# A minibinder against an Escherichia coli EAL domain protein

A tryptophan near the C-terminus was the most distinctive residue of this site on an EAL domain protein from Escherichia coli. It lay at the end of a largely nonpolar helical face, beside a strand whose backbone was available for pairing. Every structure and outcome described here was a model prediction rather than an experimental result.

Target sequence: MDNDFVSADRLMRALSNGEFEPYLQPVVSASDLTVSGAELLVRWHMPAGEIIPPAYFINRVESAGLLLPLTEKILNRAVAGLSEVKAMLPRDFRLAVNVAPDTSECEFTQMCLALAWFWR

Starting minibinder, 84 residues: MKRIEIDDELIEELKRLFNKLFESGDFSEEALRKVFKKMREILSGDGDSSNIPFTIKFEIDLNKNILGIEVPTDRRSVKVELAR

Folding the sequences together gives this model.
Amino acid sequence: MDNDFVSADRLMRALSNGEFEPYLQPVVSASDLTVSGAELLVRWHMPAGEIIPPAYFINRVESAGLLLPLTEKILNRAVAGLSEVKAMLPRDFRLAVNVAPDTSECEFTQMCLALAWFWR
Amino acid sequence: MKRIEIDDELIEELKRLFNKLFESGDFSEEALRKVFKKMREILSGDGDSSNIPFTIKFEIDLNKNILGIEVPTDRRSVKVELAR
């Protein structure tokens, strides 16, 4: 059933199993039409091969309190991949990362720790 | 994306808030809670902002330095470019 694949339990397994993959949407400077950066996106790669966009699962990830762990994992993978091709990127390349607060006080603390991690 | 109506004074207050945080280097839980509480008060326009859903967009370089922060609100995005 479709509900089973979006349950909190299923989302935690998907995260642990590496089923969420980073995707990059290029950002182009209007002034010179060159790539200036990218927005970090996520896709869910199901074991059967289906690729699910975030509109289908992201609210459930947020409700499960998994947004910060997911974002951290996806960000680390994206930065690692971009670093391998750094010579092909513009010097002032910017990666845009969305971080959403969750609805619980405990997750507010996790957002604060994520900010501290980014600052370092 | 949510946005609020923000005049120049509110924008400058947000800039001061984030610049002070990053210049201090104090990312303790207590310091961060104060910063985010203040940010919610600025963006919400009232004192009951604990459950307001919003996102924070960070622009970073590949060394994970934060170059800028964007906070979408009901009426407009508030962007803060960090010094340097």

Binder strand 1 paired with the target strand, with Ile56, Phe58 and Ile60 making backbone hydrogen bonds to target Val99, Val97 and Leu95. Binder Phe22 and Phe27 rested against the tryptophan, Trp119, while binder helix 2 covered target Phe108 and Cys112. Each candidate carried substitutions in the binder and was compared with the parent, the best design up to that point.

## Candidate 1: Phe54→Met, Asp61→Leu, Asn63→Asp

The predicted outcome of Phe54→Met, Asp61→Leu and Asn63→Asp was a loss of binding. The original residues flanked the paired segment and only grazed the target: Phe54 at Ala100 and Pro101, Asp61 at Phe93, and Asn63 at Lys86. The candidate could not be placed reliably, which such light contacts did not explain. The starting design remained the parent.

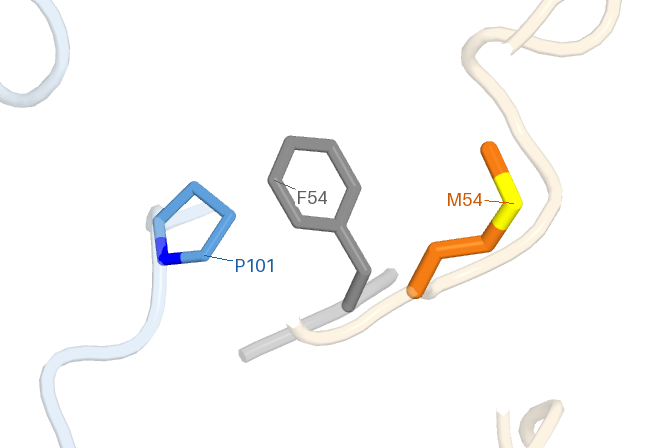
Phe54→Met near target Pro101, overlaid on the parent's pose, with the old side chain gray, the new one orange and the target blue. Only one of the repeated predictions is pictured each time, with dashes for its possible hydrogen bonds; a bond that most other predictions lack is treated as absent in the text.

## Candidate 2: Pro53→Lys, Thr55→Ser, Lys57→Arg

With Pro53→Lys, Thr55→Ser and Lys57→Arg, modelled engagement with the target intensified. On strand 1, Arg57 kept lysine's contact with target Ala96 and added a salt bridge to Glu39 and a hydrogen bond to Asn98, as a branched guanidinium group can. In the preceding loop, Lys53 reached target Asp102 where proline had lacked a partner, and position 55 moved from target Ala100 to Pro101. The added polar contacts plausibly helped, and this became the parent.

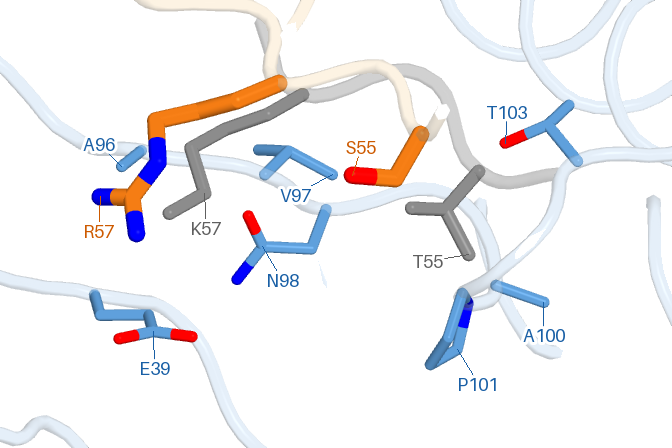
Lys57→Arg and Thr55→Ser with target Glu39, Ala96, Asn98, Ala100 and Pro101.

## Candidate 3: Phe22→Met, Arg57→Gln, Lys64→Met

The interface with Phe22→Met, Arg57→Gln and Lys64→Met was predicted to be far worse than the parent's. Phe22, on helix 1, had lain against target Trp119, and loop residue Lys64 had hydrogen-bonded to target Asn76 while touching Val79 and Phe118. No dependable pose emerged, perhaps because an aromatic contact and the salt bridge from binder Arg57 were removed together.

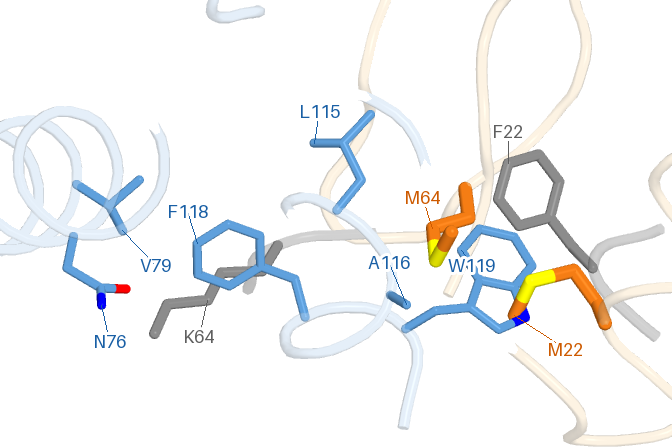
Lys64→Met and Phe22→Met, overlaid on the parent's pose, with target Asn76, Val79, Phe118 and Trp119.

## Candidate 4: Phe22→Met, Phe27→Lys, Ile56→Ala

Computed binding for Phe22→Met, Phe27→Lys and Ile56→Ala was judged far worse. The two rings had covered target Trp119 and Ala116, and Ile56 had touched target Val99, Thr103 and Phe108. Removing so much nonpolar surface at once may explain why no convincing complex was found.

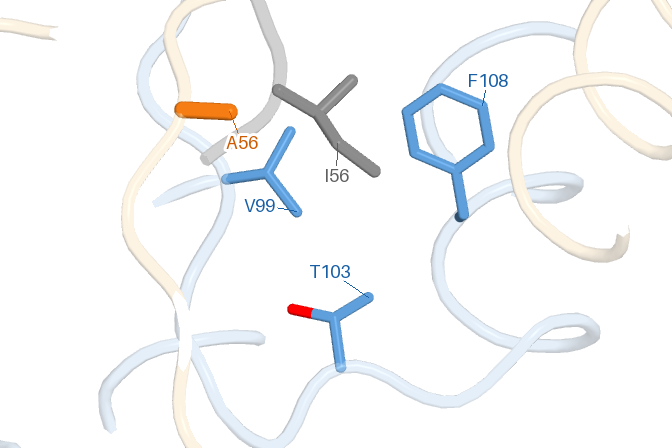
Ile56→Ala with target Val99, Thr103 and Phe108.

## Candidate 5: Gly25→Glu, Arg57→Leu, Phe58→Val

When Gly25→Glu, Arg57→Leu and Phe58→Val were introduced, the predicted verdict was severe impairment, with no reliable pose. The loop backbone at Gly25 had hydrogen-bonded to target Arg120, and Phe58 had reached from strand 1 to target Val99, Met111 and Leu115. Valine suits strands but was probably too short to span that space, while leucine could not reproduce arginine's polar contacts.

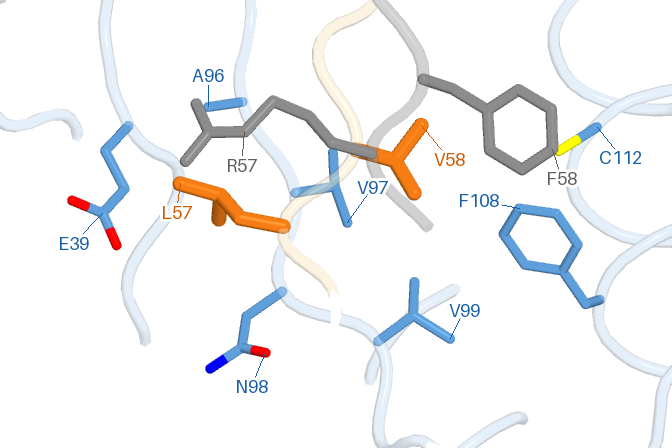
Phe58→Val and Arg57→Leu with target Glu39, Asn98, Val99, Phe108 and Cys112.

## Candidate 6: Phe27→Asp, Leu62→Gln

Phe27→Asp and Leu62→Gln brought a large predicted loss of binding. Both loop residues had made nonpolar contacts, Phe27 with target Ala116 and Leu62 with target Leu82, Lys86 and Phe93. The binder's placement became uncertain, plausibly because polar groups are costly to bury against such surfaces.

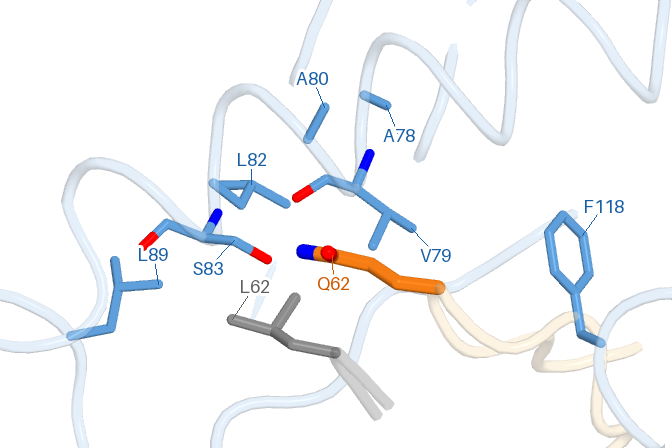
Leu62→Gln, overlaid on the parent's pose, with target Val79, Leu82, Leu89 and Phe118.

## Candidate 7: Phe22→Met, Phe58→Tyr, Glu81→Lys

With Phe22→Met, Phe58→Tyr and Glu81→Lys, modelled engagement faded. The pose shifted, and Met22 failed to hold target Trp119. Tyr58 retained strand pairing and target Val99 but lost Met111 and Leu115, suggesting that its hydroxyl fitted the nonpolar pocket poorly. On strand 3, the charge reversal removed the salt bridge to target Arg94.

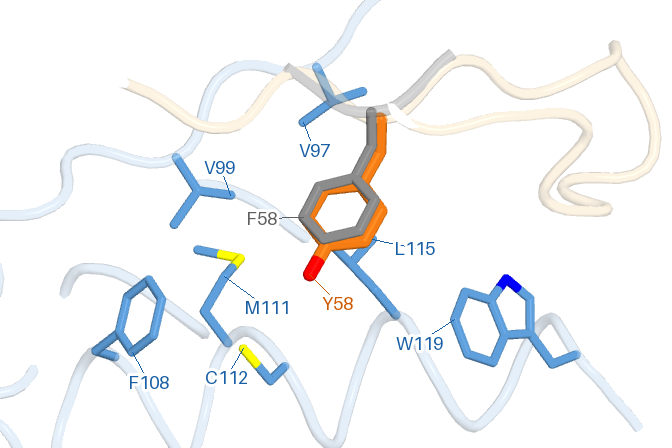
Phe58→Tyr with target Val97, Val99, Met111 and Leu115.

## Candidate 8: Arg33→Tyr, Lys37→Phe, Asp61→Thr

The predicted interface for Arg33→Tyr, Lys37→Phe and Asp61→Thr fell far below the parent's, without a trustworthy pose. On helix 2, Arg33 had rested on target Glu105 and Lys37 had brushed it, while Asp61 only skimmed target Phe93. Replacing two cations with aromatic rings probably spoiled the charge match around that glutamate.

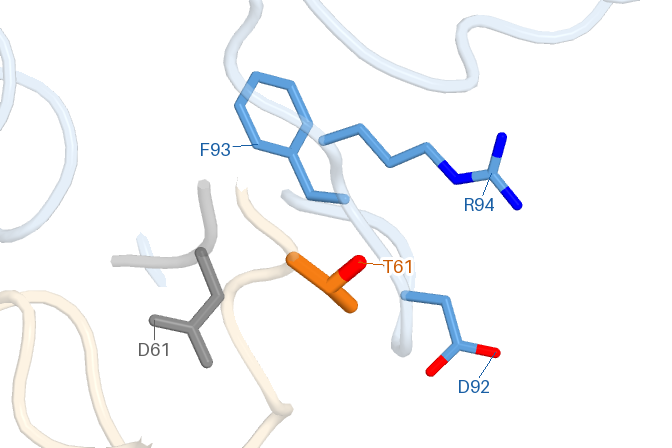
Asp61→Thr with target Asp92, Phe93 and Arg94.

## Candidate 9: Arg57→Met, Arg84→Met

The Arg57→Met and Arg84→Met candidate was predicted to bind far worse. Arg57 had made polar contacts with target Glu39 and Asn98, and the terminal Arg84 had lain against target Trp119. Methionine offered length without charge or hydrogen-bond donors, so either substitution could have accounted for the lack of a settled pose.

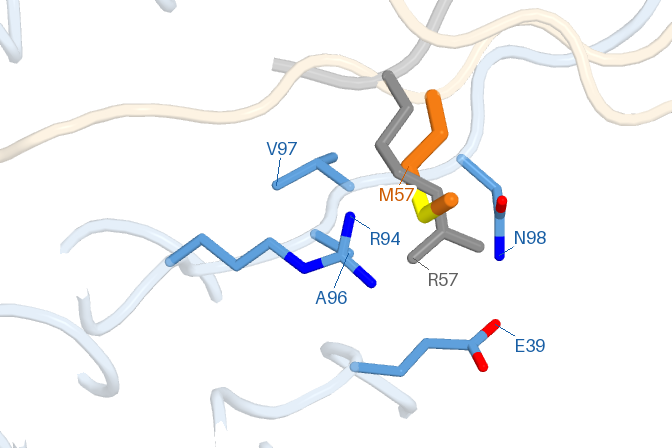
Arg57→Met with target Glu39, Ala96 and Asn98.

## Candidate 10: Phe36→Met, Phe58→Leu, Asp61→Asn

Introducing Phe36→Met, Phe58→Leu and Asp61→Asn impaired predicted binding. From helix 2, Phe36 had covered target Thr103, Ser104, Glu105 and Phe108, while Phe58 had bridged the target's strand and helix and Asp61 was marginal. The candidate could not be positioned with confidence, hinting that ring size and shape mattered beyond hydrophobicity.

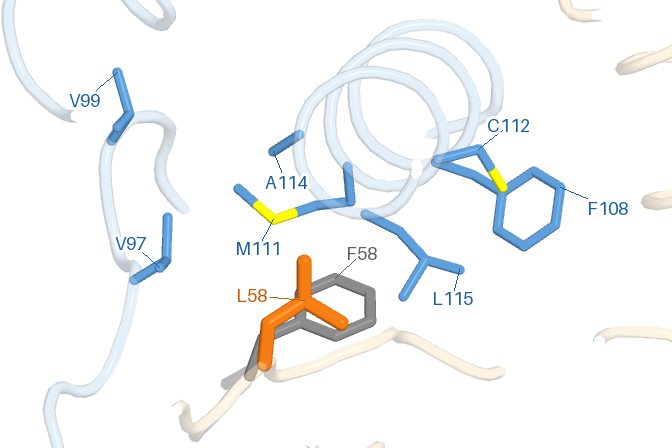
Phe58→Leu with target Val99, Phe108, Met111 and Leu115.

## Candidate 11: Phe36→Tyr, Phe54→Ile, Ile66→Met

The computed outcome of Phe36→Tyr, Phe54→Ile and Ile66→Met was weaker binding. Tyr36 gained hydrogen bonds to the target backbone at Thr103 and Glu105, but position 54 traded backbone bonds with target Asp102 and Thr103 for contact with Pro101. On strand 2, Met66 lost isoleucine's contacts with target Leu115 and Trp119. Binder Lys53 and Ile56 also lost packing, so the new hydroxyl may have displaced that segment.

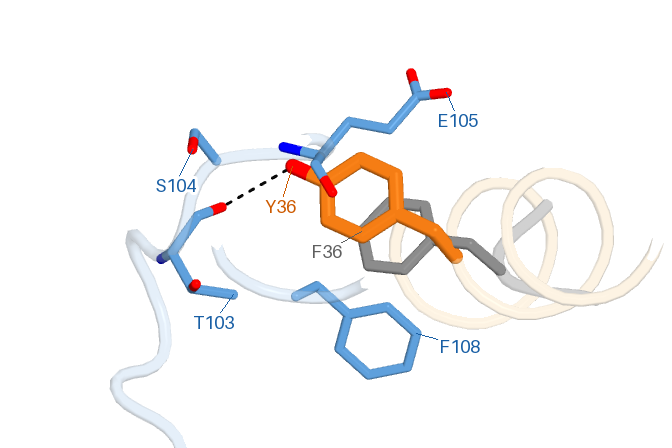
Phe36→Tyr with target Thr103, Ser104, Glu105 and Phe108.

## Candidate 12: Phe22→Met, Lys53→Ala, Leu67→Ile

With Phe22→Met, Lys53→Ala and Leu67→Ile, expected engagement faded sharply and no pose was credible. The original residues had touched target Trp119, Asp102 and Arg94, respectively. Every candidate containing Met22 had fallen behind, which cast suspicion on it, although it was never tested alone.

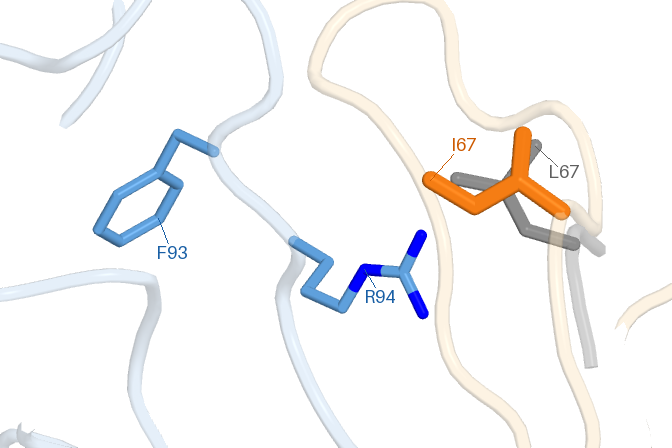
Leu67→Ile with target Phe93 and Arg94.

## Candidate 13: Lys37→Arg, Phe54→Ile

The interface with Lys37→Arg and Phe54→Ile was predicted to be better than the parent's. Arg37 formed a salt bridge with target Glu105, which lysine had scarcely reached. Ile54 kept backbone bonding to target Thr103, though not Asp102, and binder Gly25 lost its bond to target Arg120. The new ion pair plausibly outweighed these losses, and both substitutions were carried forward.

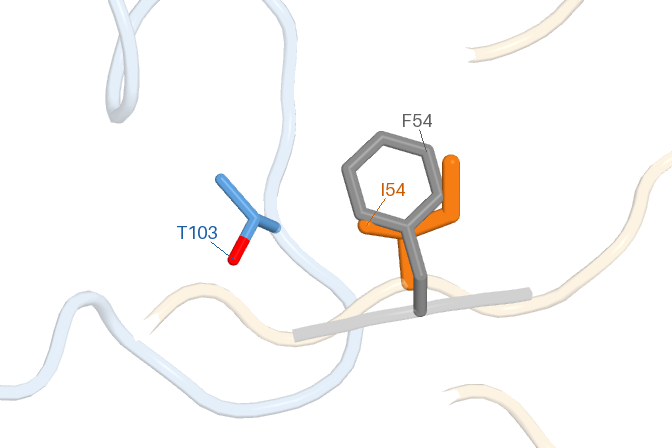
Phe54→Ile with target Thr103.

## Candidate 14: Ser24→Gly, Leu32→Ala

Computed binding for Ser24→Gly and Leu32→Ala was judged better. Loop position 24 had no lasting target contact in either form. On helix 2, Leu32 had touched target Thr109, Cys112 and Leu113, whereas alanine kept only Thr109. The smaller side chain may have let its neighbors settle closer, since binder Phe22 gained target Cys112, and binder Phe27 and Glu29 gained target Leu113. This became the parent.

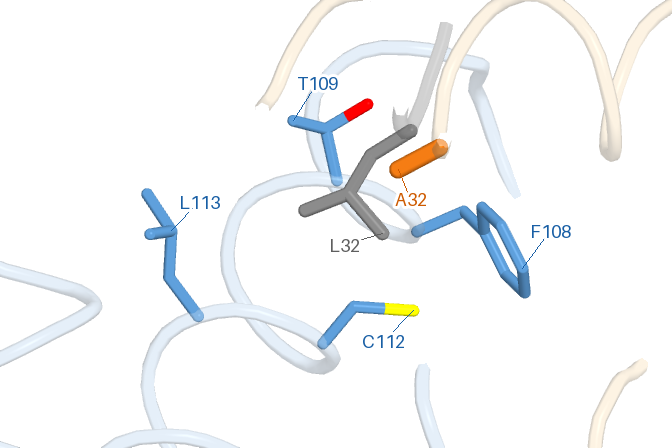
Leu32→Ala with target Phe108, Thr109, Cys112 and Leu113.

## Candidate 15: Val35→Leu, Ile54→Asn, Ile66→Met

When Val35→Leu, Ile54→Asn and Ile66→Met were introduced, the predicted verdict was improvement. Leu35, on helix 2, maintained contact with target Phe108. Asn54 gave up the backbone bond to target Thr103 and only grazed Pro101, while position 66 moved from target Leu115 and Trp119 to Arg94. Binder Phe22 picked up target Leu115 and a backbone hydrogen bond to Trp119, but other contacts disappeared. These exchanges did not clearly explain the gain. All three substitutions were kept.

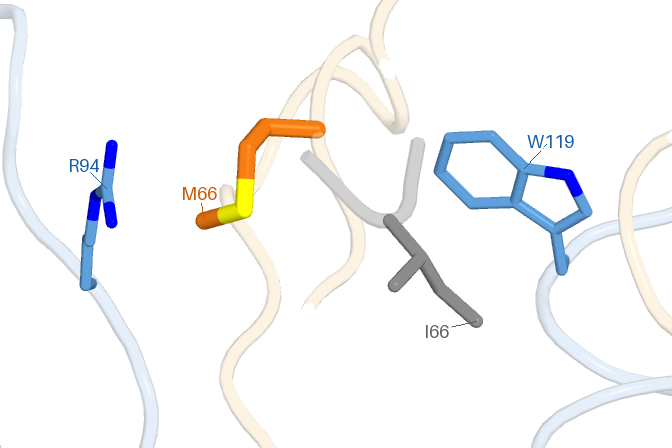
Ile66→Met with target Arg94 and Trp119, the old binder overlaid on the new pose.

## Candidate 16: Glu23→Phe, Phe27→Ile

Glu23→Phe and Phe27→Ile produced a predicted loss of binding. On helix 1, Phe23 lay against target Trp119, which glutamate had hardly touched. Ile27 retained target Ala116 and Arg120 and added Trp117. However, binder Leu21 lost target Cys112 and binder Phe58 lost target Met111, so gains at the rim may have come at the center's expense.

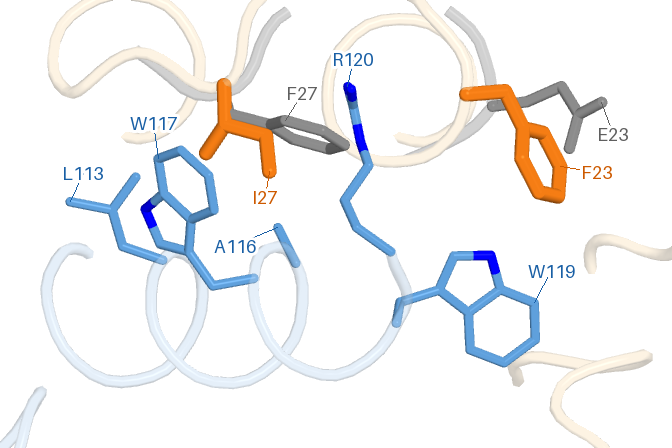
Phe27→Ile and Glu23→Phe with target Ala116, Trp117, Trp119 and Arg120.

## Candidate 17: Phe27→Leu, Glu29→Ser, Lys64→Arg

With Phe27→Leu, Glu29→Ser and Lys64→Arg, modelled engagement weakened. Leu27 touched the same residues as isoleucine had, and position 29 on helix 2 stayed marginal. Arg64 turned toward target Asp92, abandoning lysine's packing and hydrogen bond at target Phe118. That loss, or the missing ring at binder position 27, could have been responsible.

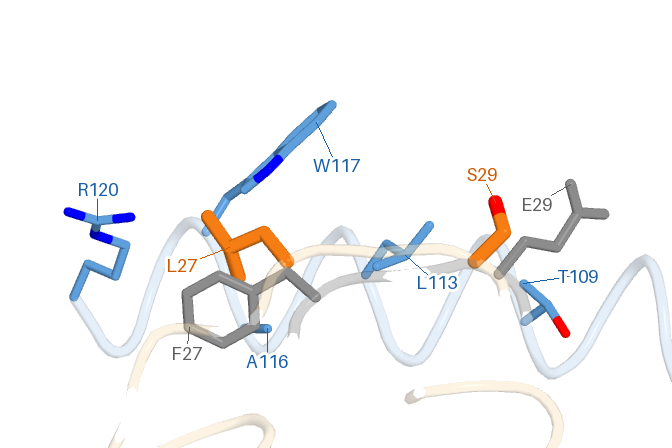
Phe27→Leu and Glu29→Ser with target Thr109, Leu113, Ala116, Trp117 and Arg120.

## Candidate 18: Asn54→Asp, Ile56→Ala, Ile69→Leu

The predicted interface for Asn54→Asp, Ile56→Ala and Ile69→Leu surpassed the parent's. Position 54 still only skimmed target Pro101. Ala56 shed packing against target Val99 and Pro101 but preserved strand pairing, and Leu69 on strand 2 lost isoleucine's contact with target Phe108. Binder Phe27 moved from target Arg120 onto Thr109, Cys112 and Leu113, suggesting that reduced bulk let the binder reseat. Ile56→Ala had also appeared in candidate 4, so its effect probably depended on its surroundings. These substitutions were retained.

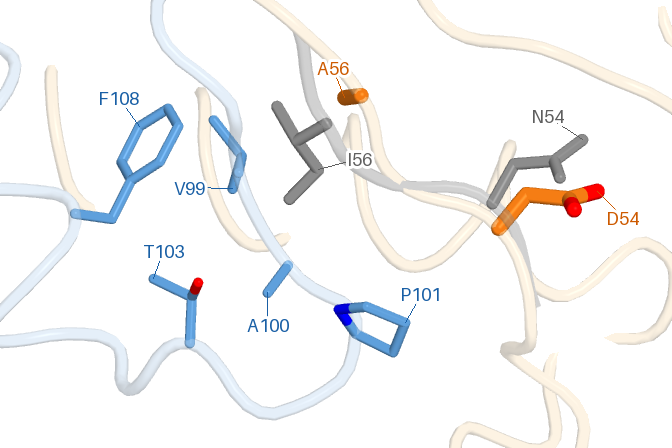
Ile56→Ala and Asn54→Asp with target Val99, Pro101, Thr103 and Phe108.

## The final design

Candidate 18 was the best overall, with predicted binding far better than that of the starting design. It descended through candidates 2, 13, 14 and 15.

Final sequence: MKRIEIDDELIEELKRLFNKLFEGGDFSEEAARKLFRKMREILSGDGDSSNIKDSARFEIDLNKNMLGLEVPTDRRSVKVELAR

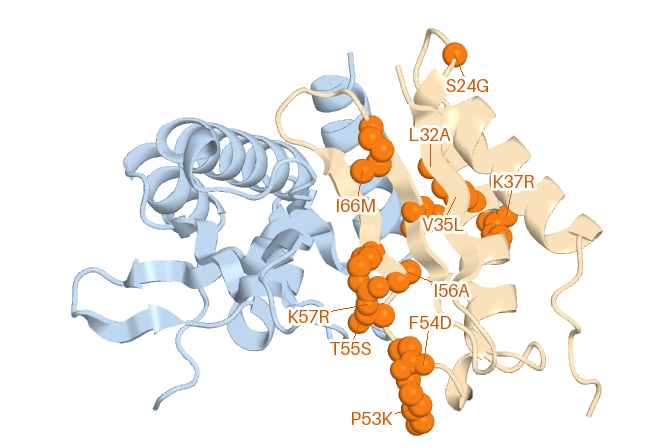
The final complex, with the target pale blue, the binder pale orange and side chains that differ from the start as orange spheres.

## What the predictions favored

The predictions favored a binder strand paired with target Leu95, Val97 and Val99, together with phenylalanines at binder positions 22, 27, 36 and 58 against the adjacent target helix. Every candidate that replaced one of these rings fared worse, even with tyrosine or leucine, although no substitution was tested alone. Nonpolar Ile60 and Leu62 extended the binder's contact surface, and binder Leu67, Leu82 and Arg84 ultimately covered target Trp119.

At the edges, the favored designs matched charges, with binder Arg33 and Arg37 near target Glu105, and binder Glu59 and Glu81 against target Arg94. They also retained binder Lys64, Asp61 and Arg57, although the last two were not among the final contacts. Alanine suited binder positions 32 and 56 when the rings were intact, and position 54 accepted varied side chains.

The changes to avoid were those that removed the rings, put polar groups on nonpolar patches, or neutralized or reversed the matched charges. Added bulk at the rim did not make up for poorer modelled packing at the center.